Tuning a minibinder against a bacterial Knr4/Smi1-like protein

The starting design was a 93-residue minibinder that laid its second and third helices across the target, a bacterial Knr4/Smi1-like domain-containing protein. All structures and outcomes here come from computer prediction, not from an assay.

Target sequence: MASIVYTIQNLPNLLPLKAASNTEITDAELQLRIRFSDEYKAYLSTFGAIIADGIELTGVAKSEHRNVVPVTKQEWDLNNNVPHTMYVVESTGIDGVIIWQDTSGLIYQTSPGTQPKQIAKSLNDYIIGRTK

Starting design: MKEKRKNLIELIFYLKRLEKLIQLINAVYKMIKSPKLKELARQLRSYAIKHYKYIRRLIKNGKYTEEFVKYVKRDFKKVESWFEELLEEMAEQ

Computed backbone of the complex, before any changes:
Amino acid sequence: MASIVYTIQNLPNLLPLKAASNTEITDAELQLRIRFSDEYKAYLSTFGAIIADGIELTGVAKSEHRNVVPVTKQEWDLNNNVPHTMYVVESTGIDGVIIWQDTSGLIYQTSPGTQPKQIAKSLNDYIIGRTK
Amino acid sequence: MKEKRKNLIELIFYLKRLEKLIQLINAVYKMIKSPKLKELARQLRSYAIKHYKYIRRLIKNGKYTEEFVKYVKRDFKKVESWFEELLEEMAEQ
């Protein structure tokens, strides 16, 4: 079991969506012209997307605000400092802060109009830090 | 100067719209019986309140740039999309 799956399963008040199929995941990667990290793929294939006590992660979803594809494209349009090798994993709702991941699994933060700053080595580490 | 005033007016506009939207979210929350939908509504309400506080801080701190207005609009659209999701799920109950 991937570490991210175990961590998320133990979040309080977890509301997952439908697990994403391999086809849905591959289609999302194609639309963004990027590769998701293995960690994010494990997350998508298990939960689709989640909400849990103050944490809302993007994923595969019908609702645009939860869907990694339109959310990432919107944020690329808003902030020209972000390379199109990163995808959005969370729109935090805190001071306009966005959390991103790249293919290697590194986690970055932006504030409105700023350069990405690495803040964690994995989504798993990020989520653990958020819940402490 | 003219641009700052326009941007301040837009921030106040979104603050007022969001205030009304939060009132609607809270009213809907009180009507929900499904525990899953009630939790979805609770999370939406929490997000919307965080955004409301952010707009107030922008106004208080004199942050009246076009860039901040764009991000405020983005966050408002997210609240709207989430509320639409909630209403659709309720209608399917």
């Amino acid at each position: 079991m991937a570490s991210i799956v175990y961590t998320i399963q133990n979040l309080p008040n977890l509301l997952p969506l439908k697990a994403a199929s391999n086809t849905e995941i591959t289609d999302a990667e194609l639309q963004l012209r990027i590769r998701f990290s293995d960690e994010y793929k494990a997350y998508l294939s298990t939960f689709g997307a989640i909400i849990a006590d103050g944490i809302e992660l993007t994923g595969v979803a019908k609702s645009e605000h939860r869907n990694v594809v339109p959310v990432t494209k919107q944020e690329w349009d808003l902030n020209n400092n972000v390379p199109h090798t990163m995808y959005v994993v969370e729109s935090t709702g805190i001071d306009g802060v966005i959390i991103w991941q790249d293919t290697s699994g590194l986690i970055y933060q932006t504030s409105p109009g700023t350069q990405p700053k690495q803040i964690a080595k994995s989504l798993n580490d990020y989520i653990i830090g958020r819940t402490k | 100067m003219k641009e700052k005033r326009k941007n301040l007016i837009e921030l106040i506009f979104y603050l007022k719209r969001l205030e009304k939207l939060i009132q609607l979210i809270n009213a809907v929350y009180k009507m929900i019986k499904s525990p899953k939908l009630k939790e979805l509504a609770r999370q939406l309400r929490s997000y919307a309140i965080k955004h409301y506080k952010y707009i107030r801080r922008l106004i208080k701190n004199g942050k009246y740039t076009e860039e901040f207005v764009k991000y405020v609009k983005r966050d408002f659209k997210k609240v709207e999309s989430w509320f639409e999701e909630l209403l659709e799920e309720m209608a399917e109950q």

Helix 2 ran along the target's loops, with the binder's Arg42 and Gln43 at target Asp53, and its Tyr54 and Arg57 at target Asp95. On helix 3, Tyr71 rested against target Leu78 and Pro112, while Arg74 and Lys78 paired with target Glu75 and Glu56. Further along, the binder's Ser81, Trp82 and Glu85 gathered around target His65. Each mutant carried two swaps in the binder and was compared with the working design, the best one so far.

1. With p.Tyr71Thr and p.Trp82Asn, the modelled interface deteriorated sharply. Tyr71 had packed against target Leu78 and Pro112 and hydrogen-bonded to the backbone of Leu78 and Gly113, whereas threonine made no lasting contact. Asn82 found hydrogen bonds to target His65 and Arg66, but gave up tryptophan's packing on Ile51, Glu56 and His65. Losing two large rings probably removed more buried surface than the new bonds could repay.

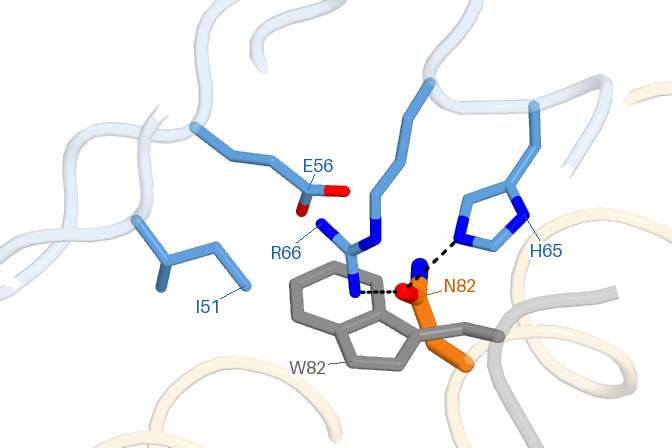
The p.Trp82Asn swap beside target Ile51, Glu56, His65 and Arg66, with the old side chain gray, the new one orange and target residues blue. Throughout, dashed lines are the polar contacts of just the one model drawn; the text goes by what most predictions agree on, which may be fewer bonds.

2. The mutant carrying p.Ser81Asn and p.Glu85Ala was expected to be a much weaker binder. Both original residues had hydrogen-bonded to target His65, and Glu85 had also formed a salt bridge with Arg66. Asn81 only grazed His65, and Ala85, short and uncharged, only brushed target Ser63. The polar network at this end of helix 3 had come apart, though neither swap could be blamed alone.

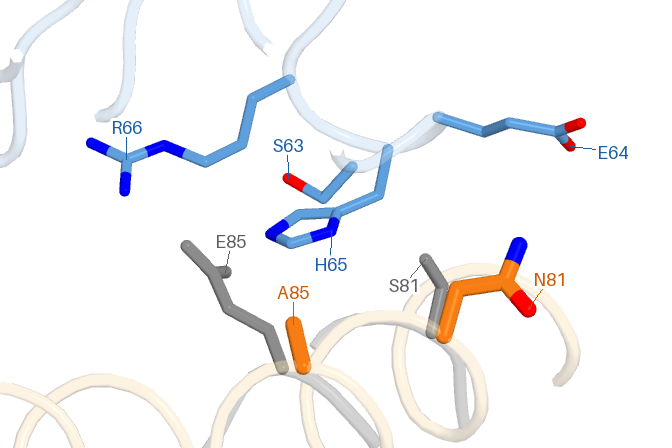
The p.Glu85Ala and p.Ser81Asn swaps near target Ser63, Glu64, His65 and Arg66.

3. Combining p.Glu39Val with p.Lys50Tyr made the modelled interaction weaker. Valine removed a negative charge near target Asp53, but kept little of glutamate's packing on Asn13 and Leu15. Tyr50 packed on target Gly93 and Ile94 and hydrogen-bonded to Asp95, where lysine had hardly made contact. Elsewhere, the binder's Phe68 came off target Pro112 and its Lys78 stopped packing on Ser91, so the local gain may have come at a cost to the wider fit.

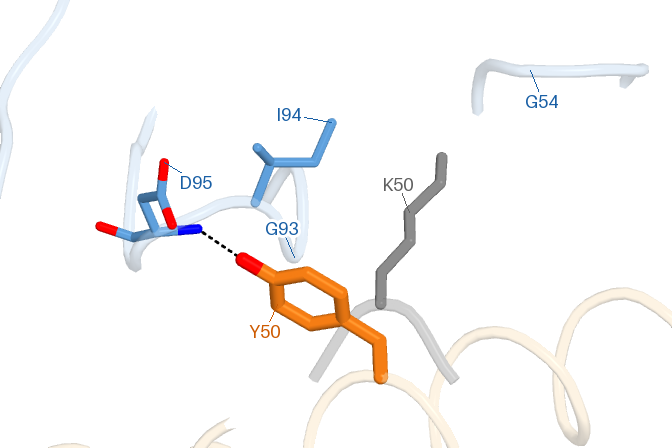
The p.Lys50Tyr swap beside target Gly54, Gly93, Ile94 and Asp95.

4. After p.Tyr54Phe and p.Arg74Glu, the modelled interface deteriorated severely, and the binder could no longer be placed reliably. Tyr54 had packed on target Asp95. Arg74 had bridged to target Glu75, bonded to the backbone of Gly96 and lain against Gln74, Leu78 and Ile98. Putting an acid beside Glu75 seemed the likelier problem, since the other swap removed only a hydroxyl.

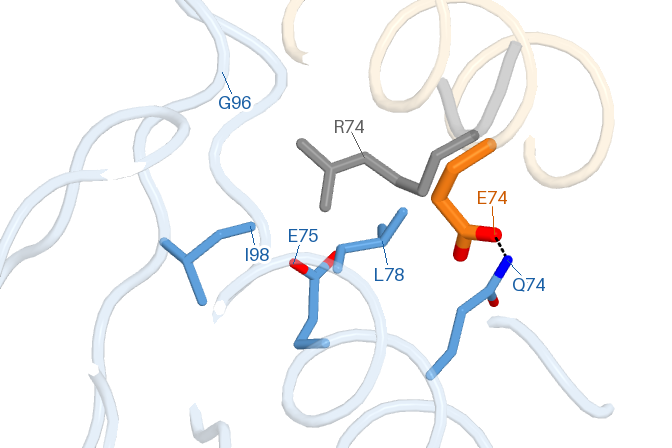
The p.Arg74Glu swap among target Gln74, Glu75, Leu78, Gly96 and Ile98.

5. A weaker binder was expected from p.Lys36Val and p.Tyr71Ile. Position 36 only skimmed target Leu15 with either side chain. Ile71 preserved the packing on target Leu78 and Pro112, but had no hydroxyl to continue tyrosine's backbone hydrogen bonds. That suggested the site rewards a polar tip as well as a hydrophobic body.

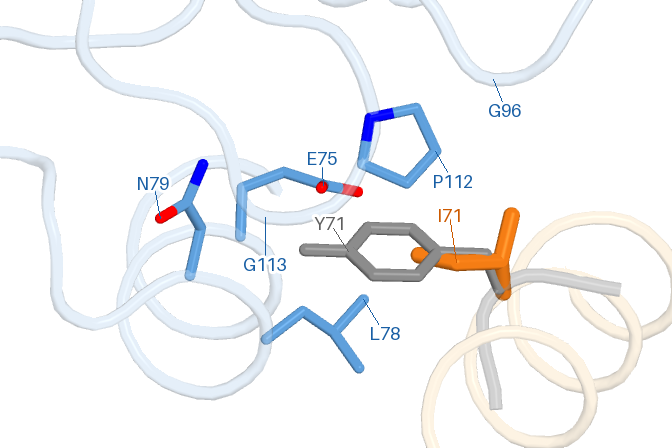
The p.Tyr71Ile swap with target Leu78, Pro112, Gly113 and their neighbours.

6. The swaps p.Arg57Tyr and p.Lys78Ser left the modelled interaction far weaker, with no trustworthy arrangement of the complex. Arg57 had formed a salt bridge with target Asp95. Lys78 had formed another with target Glu56, while also contacting His65 and Ser91. Neither replacement was charged, so the mutant had presumably lost an electrostatic anchor on each helix.

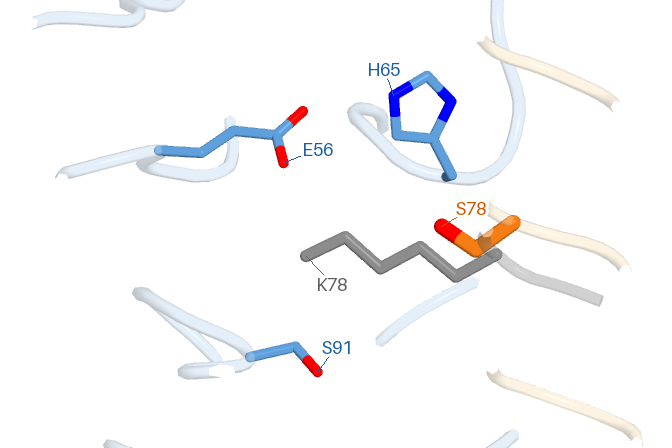
The p.Lys78Ser swap near target Glu56, His65 and Ser91.

7. For p.Arg42Asp with p.Glu85Leu, the expectation was a far weaker binder, and its position on the target was uncertain. Arg42 had paired with target Asp53, which an aspartate would tend to repel. Leucine could supply neither Glu85's hydrogen bond to target His65 nor its salt bridge with Arg66. Either mismatch might have contributed, and the starting design remained the working design.

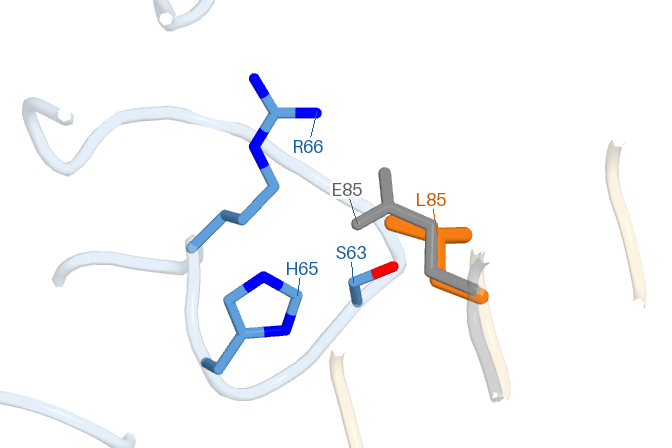
The p.Glu85Leu swap, laid onto the earlier design's pose, beside target Ser63, His65 and Arg66.

8. With p.Glu39Leu and p.Tyr54Phe, the modelled interface improved. Leu39 still packed on target Asn13, though no longer on Leu15, and carried no charge to repel Asp53. Phe54 kept the contact with target Asp95 and added Gly96, while the binder's Lys50 settled against Ile94. Charge relief and closer packing were plausible reasons, and the result supported the suspicion that Glu74 had been the trouble in mutant 4. Both swaps entered the working design.

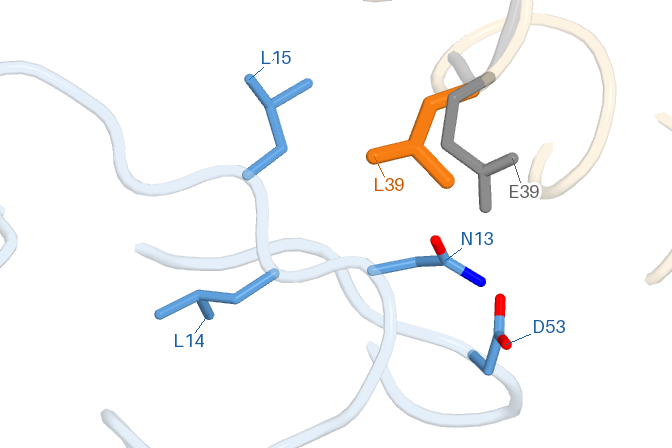
The p.Glu39Leu swap beside target Asn13, Leu14, Leu15 and Asp53.

9. The modelled interaction got weaker with p.Arg42Phe and p.Lys50Arg. Phe42 lost the salt bridge to target Asp53 and found no stable contact in its place. Arg50 retained lysine's packing on target Gly93 and Ile94 and added a hydrogen bond to the backbone of Thr92. The binder's Gln43 also lost its bond to the backbone of target Gly54, so a looser hold around Asp53 may have outweighed the addition.

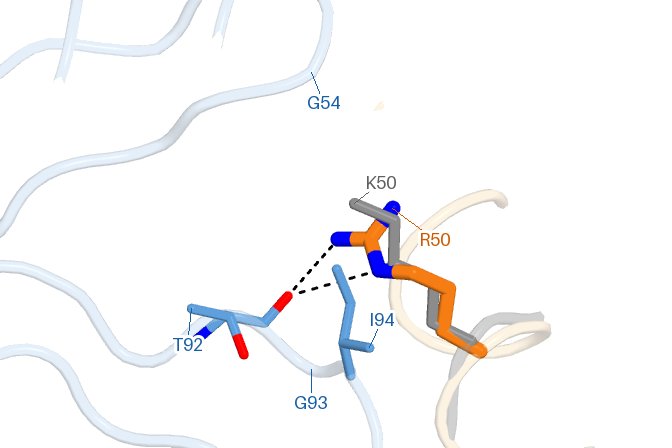
The p.Lys50Arg swap next to target Gly54, Thr92, Gly93 and Ile94.

10. Pairing p.Tyr71Ala with p.Lys78Arg gave a mutant expected to bind more weakly. Ala71 touched target Pro112 but lost Leu78 and both backbone hydrogen bonds. Arg78 bonded to the backbone of target His65 and packed on Ser91, yet did not reproduce lysine's salt bridge with Glu56. Keeping a positive charge had not been enough to keep that pairing.

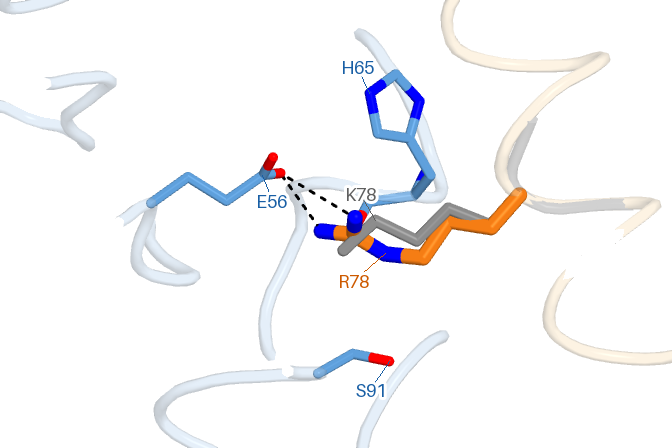
The p.Lys78Arg swap among target Glu56, His65 and Ser91.

11. Under p.Tyr47Thr and p.Tyr71Ile, the modelled interface deteriorated markedly. Tyr47 had covered target Thr92 and Gly93, but threonine made no persistent contact. Ile71 kept only target Pro112, and the binder's Lys50 slipped off Ile94. Glycine leaves the backbone exposed, which probably suits a broad ring better than a short, branched side chain.

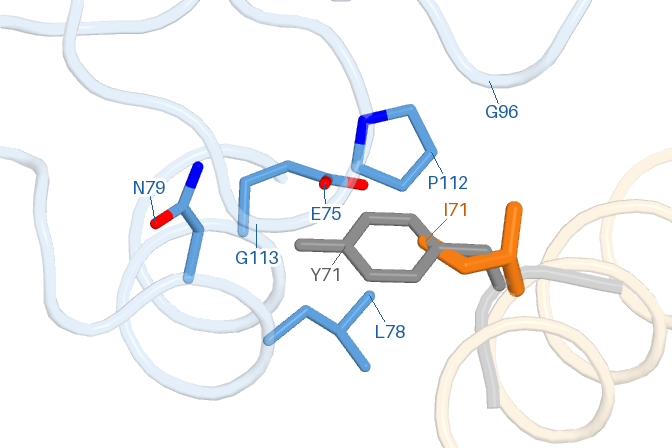
The p.Tyr71Ile swap near target Leu78, Asn79, Pro112 and Gly113.

12. The modelled interaction stayed about the same with p.Leu39Trp and p.Tyr47Leu. Trp39 reached beyond target Asn13 to Leu15, Ile51, Ala52 and Asp53, hydrogen-bonding to the last. However, the binder's Arg42 lost its salt bridge to Asp53, and Gln43 lost its hydrogen bond there. Leu47 scarcely reached target Gly93, which tyrosine had covered. Gains and losses appeared to cancel, and the working design was unchanged.

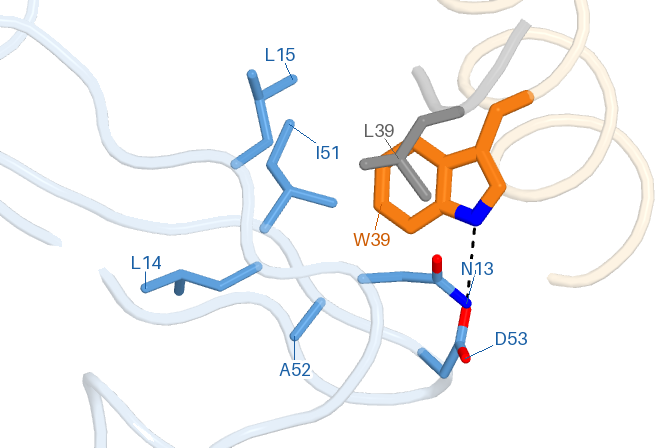
The p.Leu39Trp swap with target Asn13, Leu15, Ile51, Ala52 and Asp53.

13. Introducing p.Gln43Asn and p.Tyr47Phe left the modelled interface essentially level. The shorter Asn43 gave up glutamine's packing and its hydrogen bond to target Asp53, but bonded to the backbone of Ala52 and Gly54. The binder's Leu39 shifted onto target Ile51, Ala52 and Asp53, perhaps compensating. Phe47 packed on target Thr92 and Gly93 just as tyrosine had. Neither swap was adopted from this mutant.

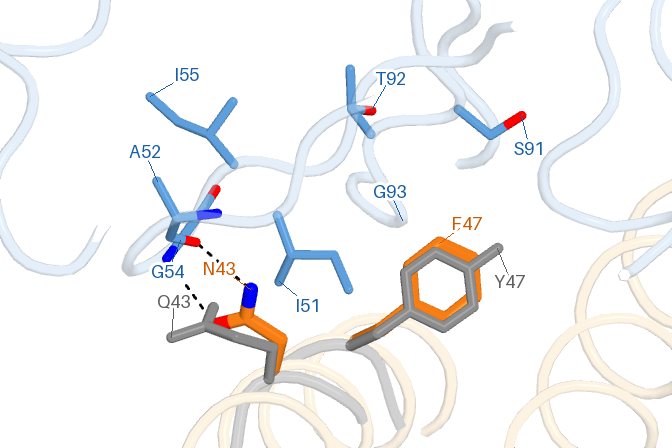
The p.Gln43Asn and p.Tyr47Phe swaps near target Ala52, Gly54, Thr92 and Gly93.

14. A much weaker binder was expected when p.Phe54Asn accompanied p.Tyr71Ile. Asn54 made only glancing contact with target Asp95, where the ring had packed on both Asp95 and Gly96. Ile71 again held only target Pro112, without tyrosine's hydrogen bonds. The binder's Tyr47 and Lys50 each lost a contact too, suggesting that helix 2 sat less snugly on the target loop.

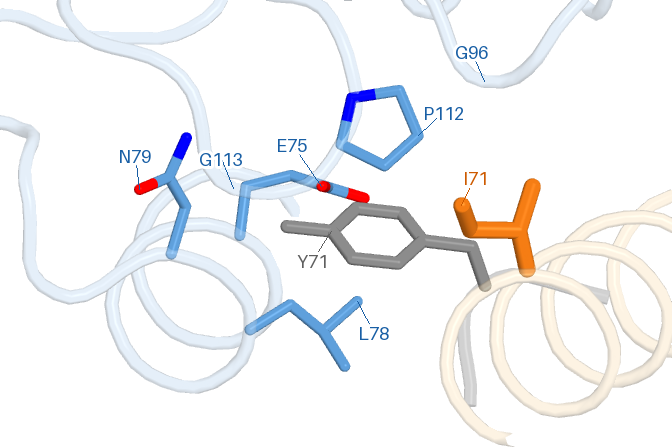
The p.Tyr71Ile swap beside target Leu78, Gly96, Pro112 and Gly113.

15. With p.Leu39Tyr and p.Ser81Ala, predicted binding hardly changed. Tyr39 added packing on target Leu15 and hydrogen bonds to Asn13 and Asp53, but the binder's Arg42 again lost its salt bridge. As with tryptophan, a large ring at 39 seemed to compete for Asp53. Ala81 packed on target His65 as serine had, hinting that small size mattered more than the hydroxyl. The working design stayed as it was.

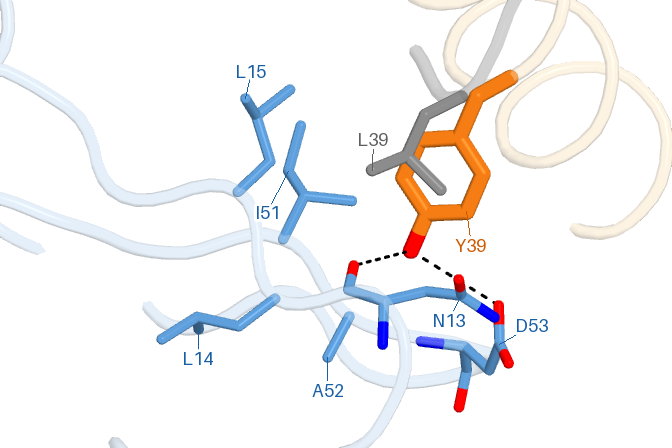
The p.Leu39Tyr swap beside target Asn13, Leu15, Ile51, Ala52 and Asp53.

16. The modelled interaction got stronger with p.Tyr47Phe and p.Arg57Lys. Phe47 maintained the packing on target Thr92 and Gly93, and Lys57 maintained the salt bridge with Asp95. The swapped residues' contacts therefore did not explain the gain, although the binder's Lys78 picked up hydrogen bonds to the side chain and backbone of target His65. Both swaps were kept.

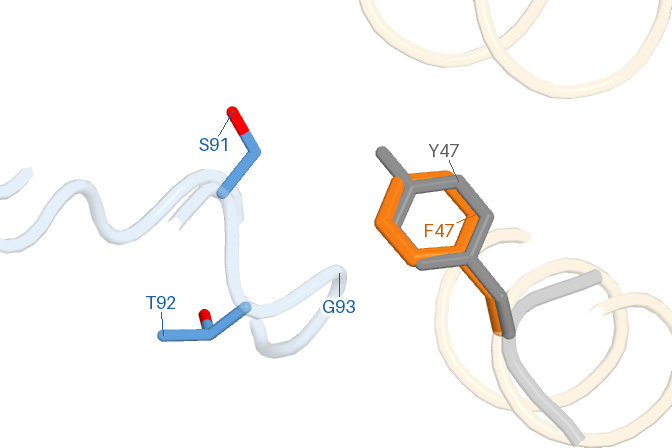
The p.Tyr47Phe swap next to target Ser91, Thr92 and Gly93.

Mutant 16 was the best design overall, carrying p.Glu39Leu, p.Tyr47Phe, p.Tyr54Phe and p.Arg57Lys, all on helix 2. Its interface was predicted with confidence, and it was expected to be a much stronger binder than the starting design.

Final design: MKEKRKNLIELIFYLKRLEKLIQLINAVYKMIKSPKLKLLARQLRSFAIKHYKFIRKLIKNGKYTEEFVKYVKRDFKKVESWFEELLEEMAEQ

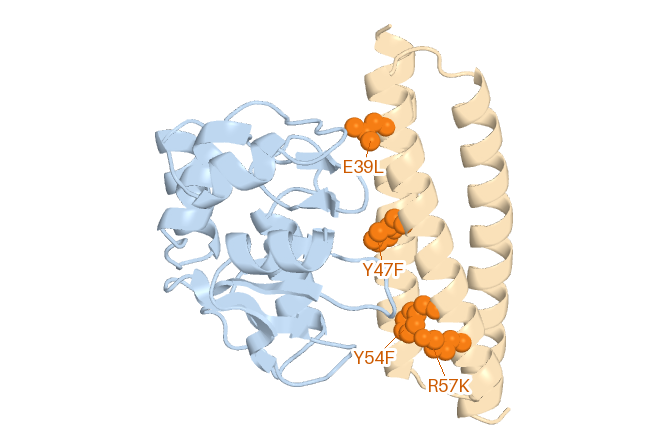
The whole final complex, with the target pale blue, the binder pale orange and side chains that differ from the start shown as orange spheres.

Because swaps came in pairs, preferences at single positions remain inferences. On helix 3, the predictions favored keeping Tyr71 for its packing and backbone hydrogen bonds, and Arg74 and Lys78 for target Glu75 and Glu56. Around target His65 and Arg66, they favored a small residue at binder position 81, tryptophan at 82 and glutamate at 85.

On helix 2, they favored uncharged leucine at 39, arginine at 42 and an amide at 43, all near target Asp53. The target loop from Thr92 to Gly96 was best served by phenylalanines at binder positions 47 and 54, with lysines at 50 and 57, the latter paired with Asp95. The predictions argued against placing acids opposite the target's acids, shrinking the interface rings to small polar residues, or stripping away several salt bridges at once. Extra contacts from a bulkier side chain brought no predicted gain when neighbours lost theirs.